The target is a putative Fis-like DNA-binding protein from a Betaproteobacteria bacterium: MSQNSGRPPRPEDTGIDETIRRSLDQYFKTLDGQQPHALYDMVIQAVERPLLDYVLAHYQGNISHAANALGITRNTLRKKLAQHQRSPAAISQRRASHSA

We start from this 94-residue minibinder: MDIYELILSMTAEQLEKIVKKFFKEAGGDEGEKEATLRIVRAIKSKDLNDFETALRVQHIIRALKKLAKKSKGLKSKEEVDAFVAKSLLDALKQ

The two are predicted to dock like this:
Amino acid sequence: MSQNSGRPPRPEDTGIDETIRRSLDQYFKTLDGQQPHALYDMVIQAVERPLLDYVLAHYQGNISHAANALGITRNTLRKKLAQHQRSPAAISQRRASHSA
Amino acid sequence: MDIYELILSMTAEQLEKIVKKFFKEAGGDEGEKEATLRIVRAIKSKDLNDFETALRVQHIIRALKKLAKKSKGLKSKEEVDAFVAKSLLDALKQ
């Protein structure tokens, strides 16, 4: 909703659809007619990075638990982490520092 | 430090220099260069939410990796990632 109508949004009426649309509108405007490169992968990577960070932090770097929660294999999770230059140990250390 | 975090930590001037250098060394497309520079400026001068920032950072990452592959003939993802990360890190330290 572009207006504040006082009606609470339903889960299916969340801001994610608008957030993606608005972000892509601005992105295409910034390209000013230039063709985007691998748009699908760019959007997925933008969402995937915080998703993996959150889930691994939640499970304290435990690959098996994180992979299970994500519904992917351990090998797939390791490949995705490598794509984002992430290490389970580094994520676990960050969370441990915060909790202590 | 990963490439994503390196890009976020750099000033617009530092990023623009690196982008221009990569495009020059690869013989990259002028239109792509200008669009990438506009992306760099948008990150540093606008109030963006986290997704908008991430999308723009991913654009820069993909551009730098594509140019590195072209100019250096690197084949593996590990080599490309290492080269881009080192180039950004070296630029940060200057």

The site is mostly helical. Binder helix 4 lays F51, L55 and H59 across a surface that includes target I20, Y27, M42, V43 and A46. Helix 3 meets the target around T30 and Q34, and the binder's N-terminus sits by target R49, Q85 and R86. Every structure and binding effect here is predicted, and none is measured. Each mutant is built on the best design so far, which we call the incumbent.

We begin with D2S, I3S and E32Y together, and predicted affinity rises. In the N-terminal loop, S2 trades salt bridges with target R49 and R86 for a hydrogen bond to R49. Position 3 goes from packing against target Q85 to a backbone hydrogen bond with it. On helix 3, where glutamate only grazes target Q34, tyrosine rests against target H37. We cannot divide the credit, and all three mutations carry forward.

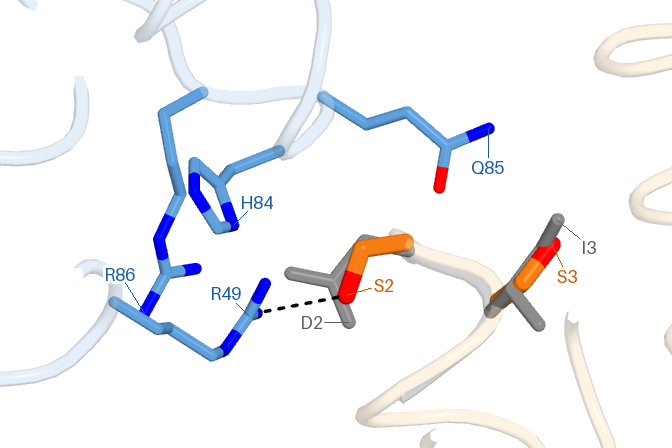
D2S and I3S beside target R49, Q85 and R86, with old side chains gray, new ones orange and target residues blue. Here and below, any dashes link polar atoms that lie close in one sampled model; some don't hold up in repeat predictions, and the text doesn't count them.

With R38F, on helix 3, the modelled interaction gets weaker. Arginine hydrogen-bonds to the backbone of target T30 and L31, whereas phenylalanine just leans on T30. The ring has no hydrogen-bond donor, and its packing seems a poor substitute.

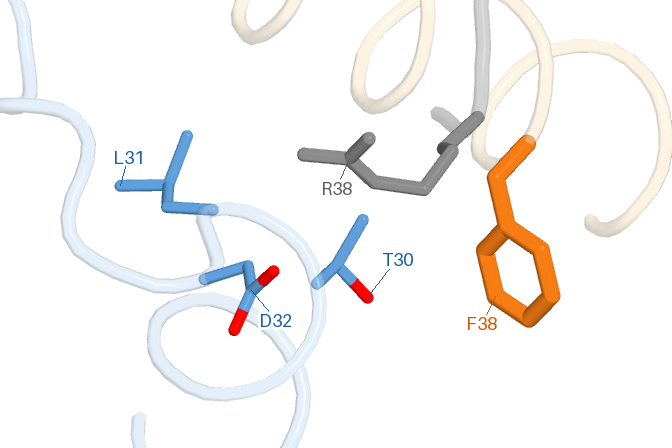
R38F with target T30, L31 and D32.

The mutant combining Y32S, R38Y and F51I scores far below the incumbent. It cannot be placed reliably on the target, so we have no new contacts to read. The original residues pack against target H37, bond to the backbone of target T30 and L31, and cover a hydrophobic patch, respectively. Disturbing any of these could contribute.

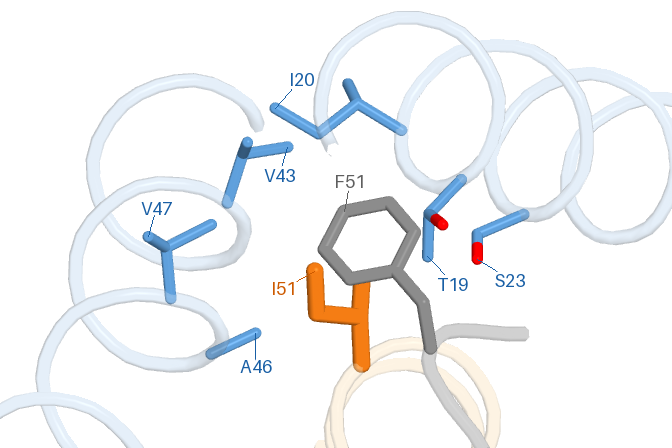
F51I among target I20, S23, V43, A46 and V47.

F51T, on helix 4, is computed to be unfavorable. Phenylalanine spans target I20, S23, V43, A46 and V47, while threonine reaches only T19 and S23. A small, polar side chain probably leaves too much of this greasy surface uncovered.

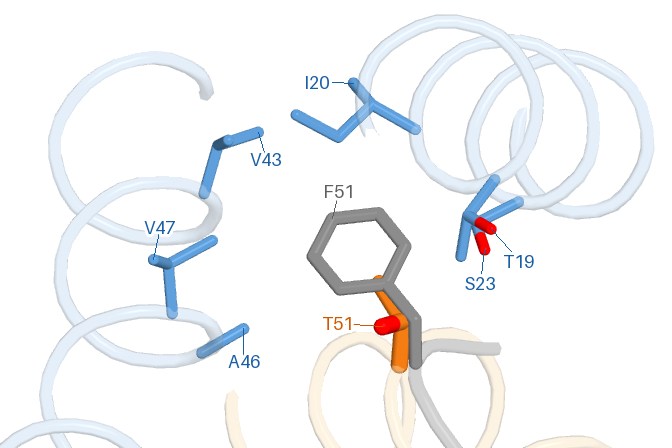
F51T with target T19, I20, S23, V43, A46 and V47.

Back on helix 3 we try G31L, and predicted affinity falls. Glycine hardly meets target Q34, and leucine packs against it. So a contact is gained, which leaves the result unexplained.

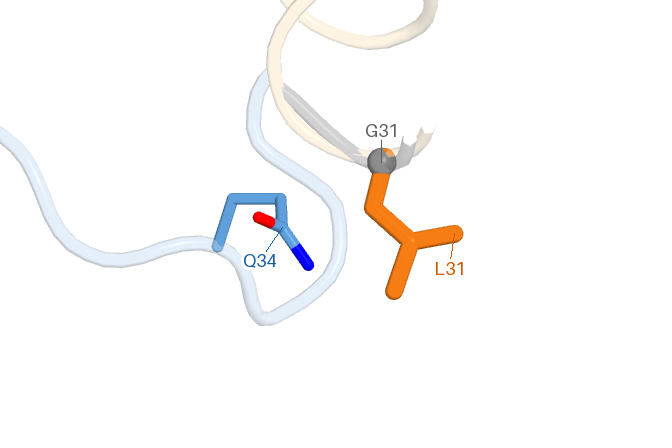
G31L next to target Q34.

Pairing Y32N with Q58L weakens the modelled interaction. N32 makes a backbone hydrogen bond to target Q34 but gives up the packing on H37. On helix 4, L58 keeps target Q45 and A46 and loses M42. The salt bridge from binder E5 to target R49 also goes, and either mutation could be responsible.

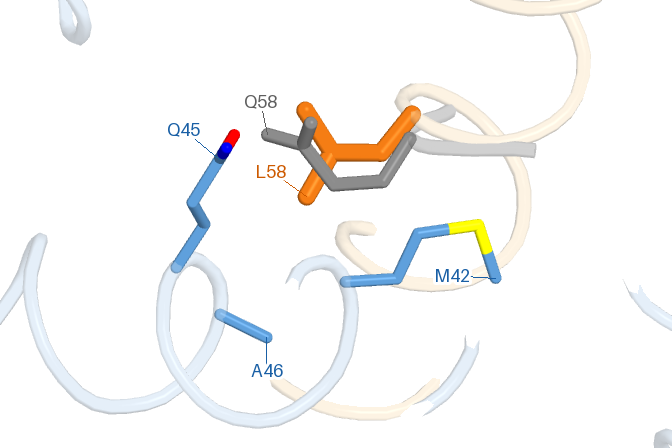
Q58L against target M42, Q45 and A46.

When S2V, A35W and R38H come together, predicted affinity falls sharply, and no dependable bound arrangement emerges. In the incumbent, S2 hydrogen-bonds to target R49, A35 nestles against target L31 and Q34, and R38 holds the nearby target backbone. Valine lacks a hydroxyl, tryptophan may be too bulky and histidine too short, but we cannot separate these possibilities.

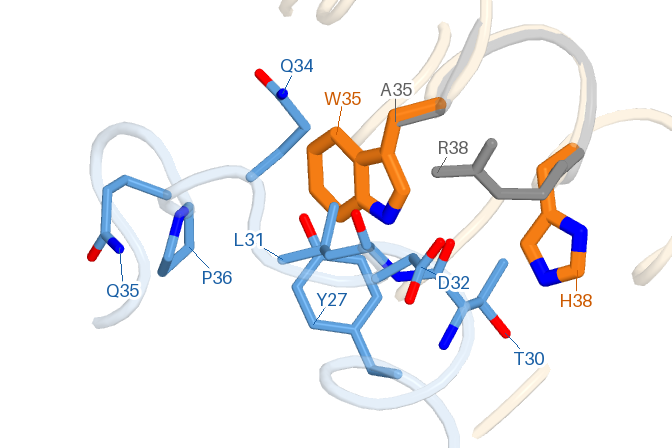
A35W and R38H, laid onto the incumbent's pose, near target T30, L31 and Q34.

The combination of Y32T, R56N and H59F is computed to be strongly unfavorable. T32 no longer packs on target H37, and position 56 on helix 4 only skims the target with either residue. F59 packs against target Y27, L31 and M42 but cannot make histidine's hydrogen bond to Y27. That bond and the H37 contact are both plausible costs.

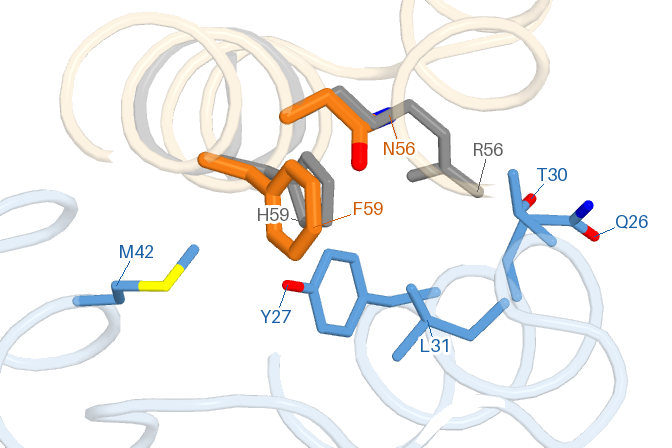
H59F and R56N with target Q26, Y27, T30, L31 and M42.

Next comes S3D with L55Y, which scores far below the incumbent. Before the change, S3 has a backbone hydrogen bond to target Q85, and L55, on helix 4, sits against target M42 and V43. Afterward the binder's placement is too uncertain to interpret. Tyrosine may crowd the middle of the interface, though it is not tested alone.

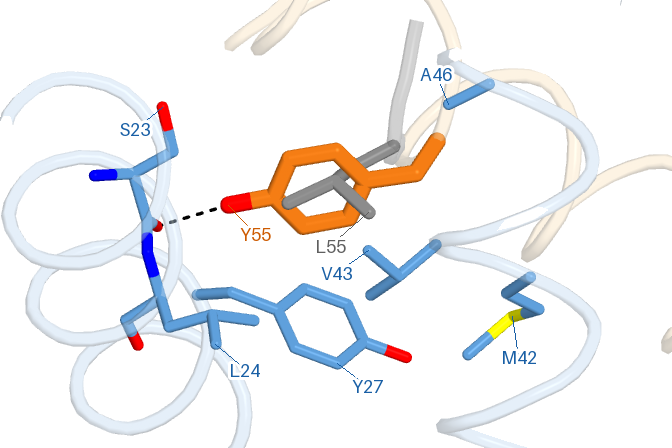
L55Y among target Y27, M42, V43 and A46.

With E52S, on helix 4, the modelled interaction gets stronger. In the incumbent, glutamate simply packs against target S23, while serine hydrogen-bonds to it. A short side chain with a hydroxyl appears to suit this small polar neighbor better than a long, charged one. E52S joins the incumbent.

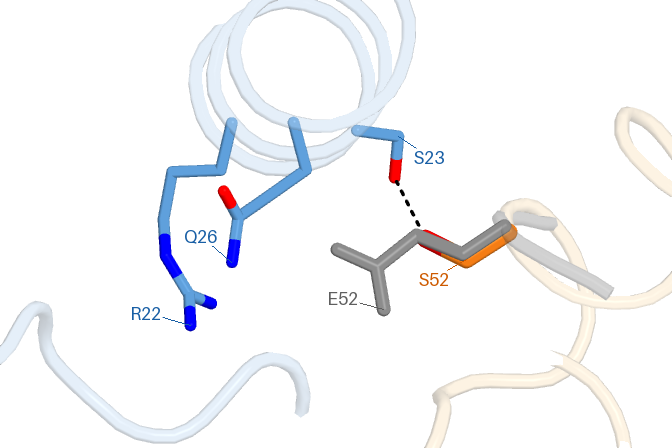
E52S beside target R22, S23 and Q26.

Now take E5D with F51L: predicted affinity falls. On helix 1, aspartate preserves glutamate's salt bridges to target R49 and R86. L51 touches target T19, I20 and S23 but lets go of V43, A46 and V47. This echoes F51T and points to position 51 as the likelier cause, suggesting that reach matters there as well as hydrophobicity.

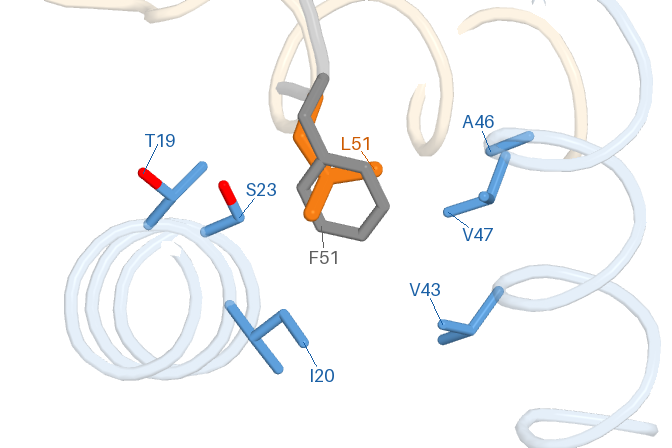
F51L with target T19, I20, S23, V43, A46 and V47.

Y32L on its own scores below the incumbent. The backbone hydrogen bond to target Q34 survives, but the packing on target H37 disappears, as does that of binder H59 on target M42. With position 32 isolated, we can infer that tyrosine's flat ring offers the histidine something leucine cannot.

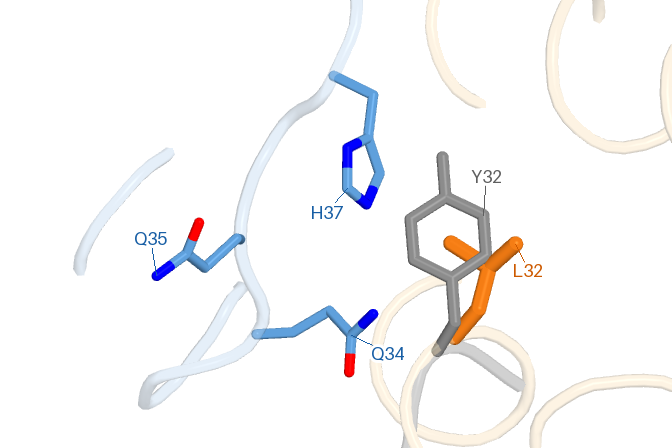
Y32L near target Q34, Q35 and H37.

One residue earlier, G31S is computed to be unfavorable. Serine, like glycine, only brushes target Q34, but the neighboring binder Y32 loses its hold on target H37. Since leucine also costs predicted affinity here, glycine may allow a local fit that side chains disturb.

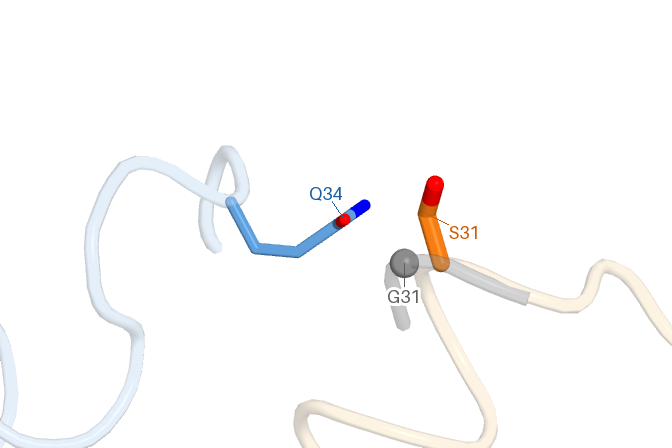
G31S beside target Q34.

Further along helix 3, A35V makes the modelled interaction weaker. Both residues pack against target L31 and Q34. With valine, though, binder Y32 loses its backbone hydrogen bond to target Q34, and binder R38 its bond to the backbone of target L31. The branched side chain may nudge its neighbors out of position.

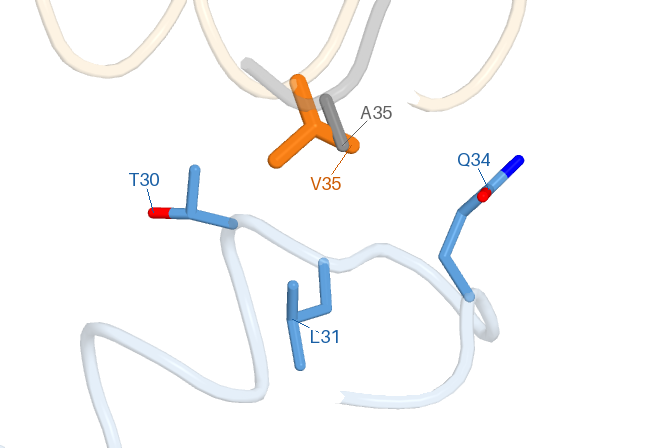
A35V against target T30, L31 and Q34.

The mutant carrying Q58I and K66E, both on helix 4, scores above the incumbent. I58 keeps target Q45 and A46 and adds M42, a natural partner for a hydrophobic side chain. Where lysine scarcely reaches target H37, E66 packs against it and forms a hydrogen bond. Binder L55, H59 and R62 each shed some packing. Neither mutation is isolated here, and both are carried forward.

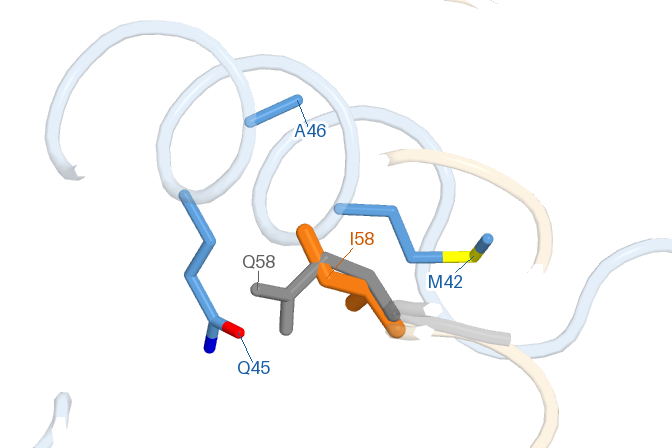
Q58I with target M42, Q45 and A46.

I58E then leaves predicted affinity about where it is. Glutamate retains the packing on target M42, Q45 and A46 and adds a salt bridge to target R49, while binder S2 loses its hydrogen bond to that arginine. Gain and loss may cancel, and position 58 apparently need not be strictly hydrophobic. We keep isoleucine.

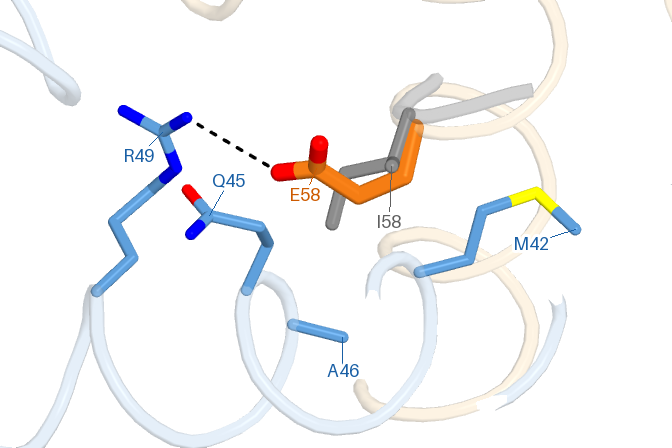
I58E among target M42, Q45, A46 and R49.

E5D with K93A scores roughly level with the incumbent. E5 now pairs with target R86 alone, and D5 pairs with both R49 and R86, to no evident benefit. Position 93, on helix 5, has no lasting contact with the target either way. Either acid seems acceptable at position 5, and neither mutation is retained.

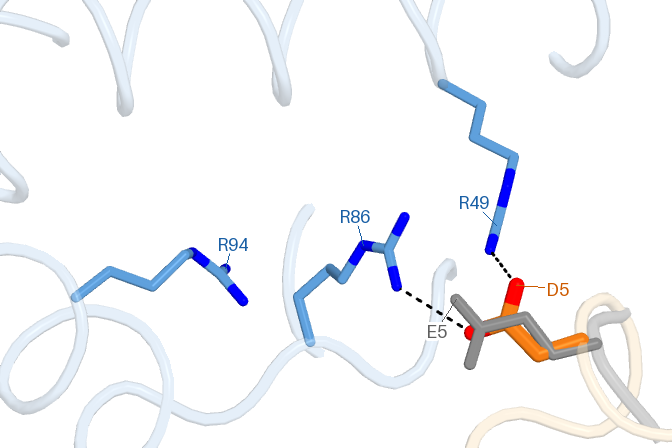
E5D near target R49, R86 and R94.

For N49Q, in the binder loop before helix 4, predicted affinity falls. Asparagine hydrogen-bonds to target S23, whereas glutamine loses that bond and only grazes target P50 and D53. Binder E66 also stops packing on target H37. The amide group is the same, so the extra length probably spoils the geometry.

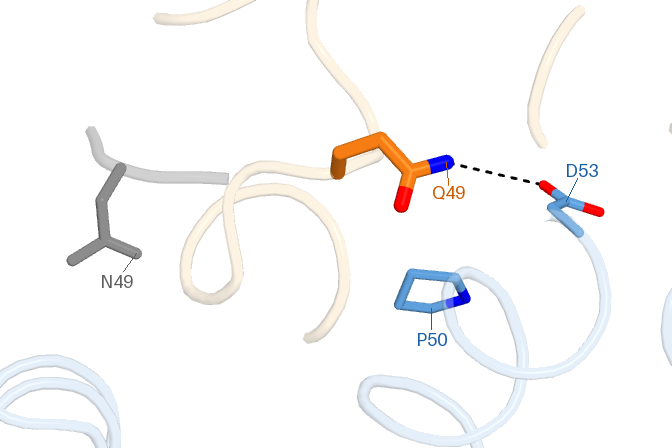
N49Q with target P50 and D53, the old binder laid onto the new pose.

With L55I and R56H on helix 4, the modelled interaction is essentially unchanged. I55 adds target Y27 and A46 to its contacts with M42 and V43. H56 packs on target Q26, Y27 and T30, which arginine merely skims, and hydrogen-bonds to T30. Possibly offsetting this, binder F51 loses target V43 and binder S2 loses its bond to target R49. The incumbent stays.

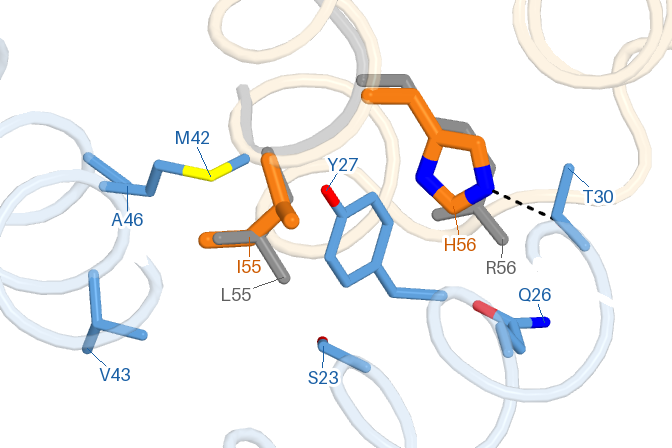
L55I and R56H with target Q26, Y27, T30, M42, V43 and A46.

The best design overall carries D2S, I3S, E32Y, E52S, Q58I and K66E. It scores far above the start, with a confidently predicted interface, and this is its sequence: MSSYELILSMTAEQLEKIVKKFFKEAGGDEGYKEATLRIVRAIKSKDLNDFSTALRVIHIIRALKELAKKSKGLKSKEEVDAFVAKSLLDALKQ

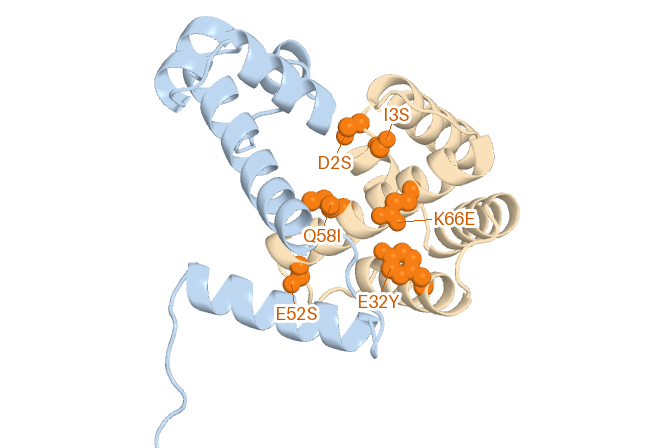
The whole final complex, with the target pale blue, the binder pale orange and side chains that differ from the start as orange spheres.

So what does this target want from a binder? At the center, the predictions favor phenylalanine at binder position 51, reaching from target I20 to V43 and A46. Beside it, leucine or isoleucine at 55 and isoleucine or glutamate at 58 cover the surface around target M42. Around this core they favor well-fitted polar groups: R38 for the backbone of target T30 and L31, and the short N49 and S52 for target S23. Target H37 is best met by tyrosine at 32. Binder E66 against that same histidine, H59 bonded to target Y27, and the serines at 2 and 3 also belong to the favored design, though their support comes from combined mutations. Either acid at 5 can serve the target's nearby arginines.

The predictions argue against shrinking F51, replacing R38 with a ring, giving up the tyrosine at 32, lengthening N49, or adding bulk at G31 and A35. They also suggest judging any new contact by what its neighbors lose to make room for it.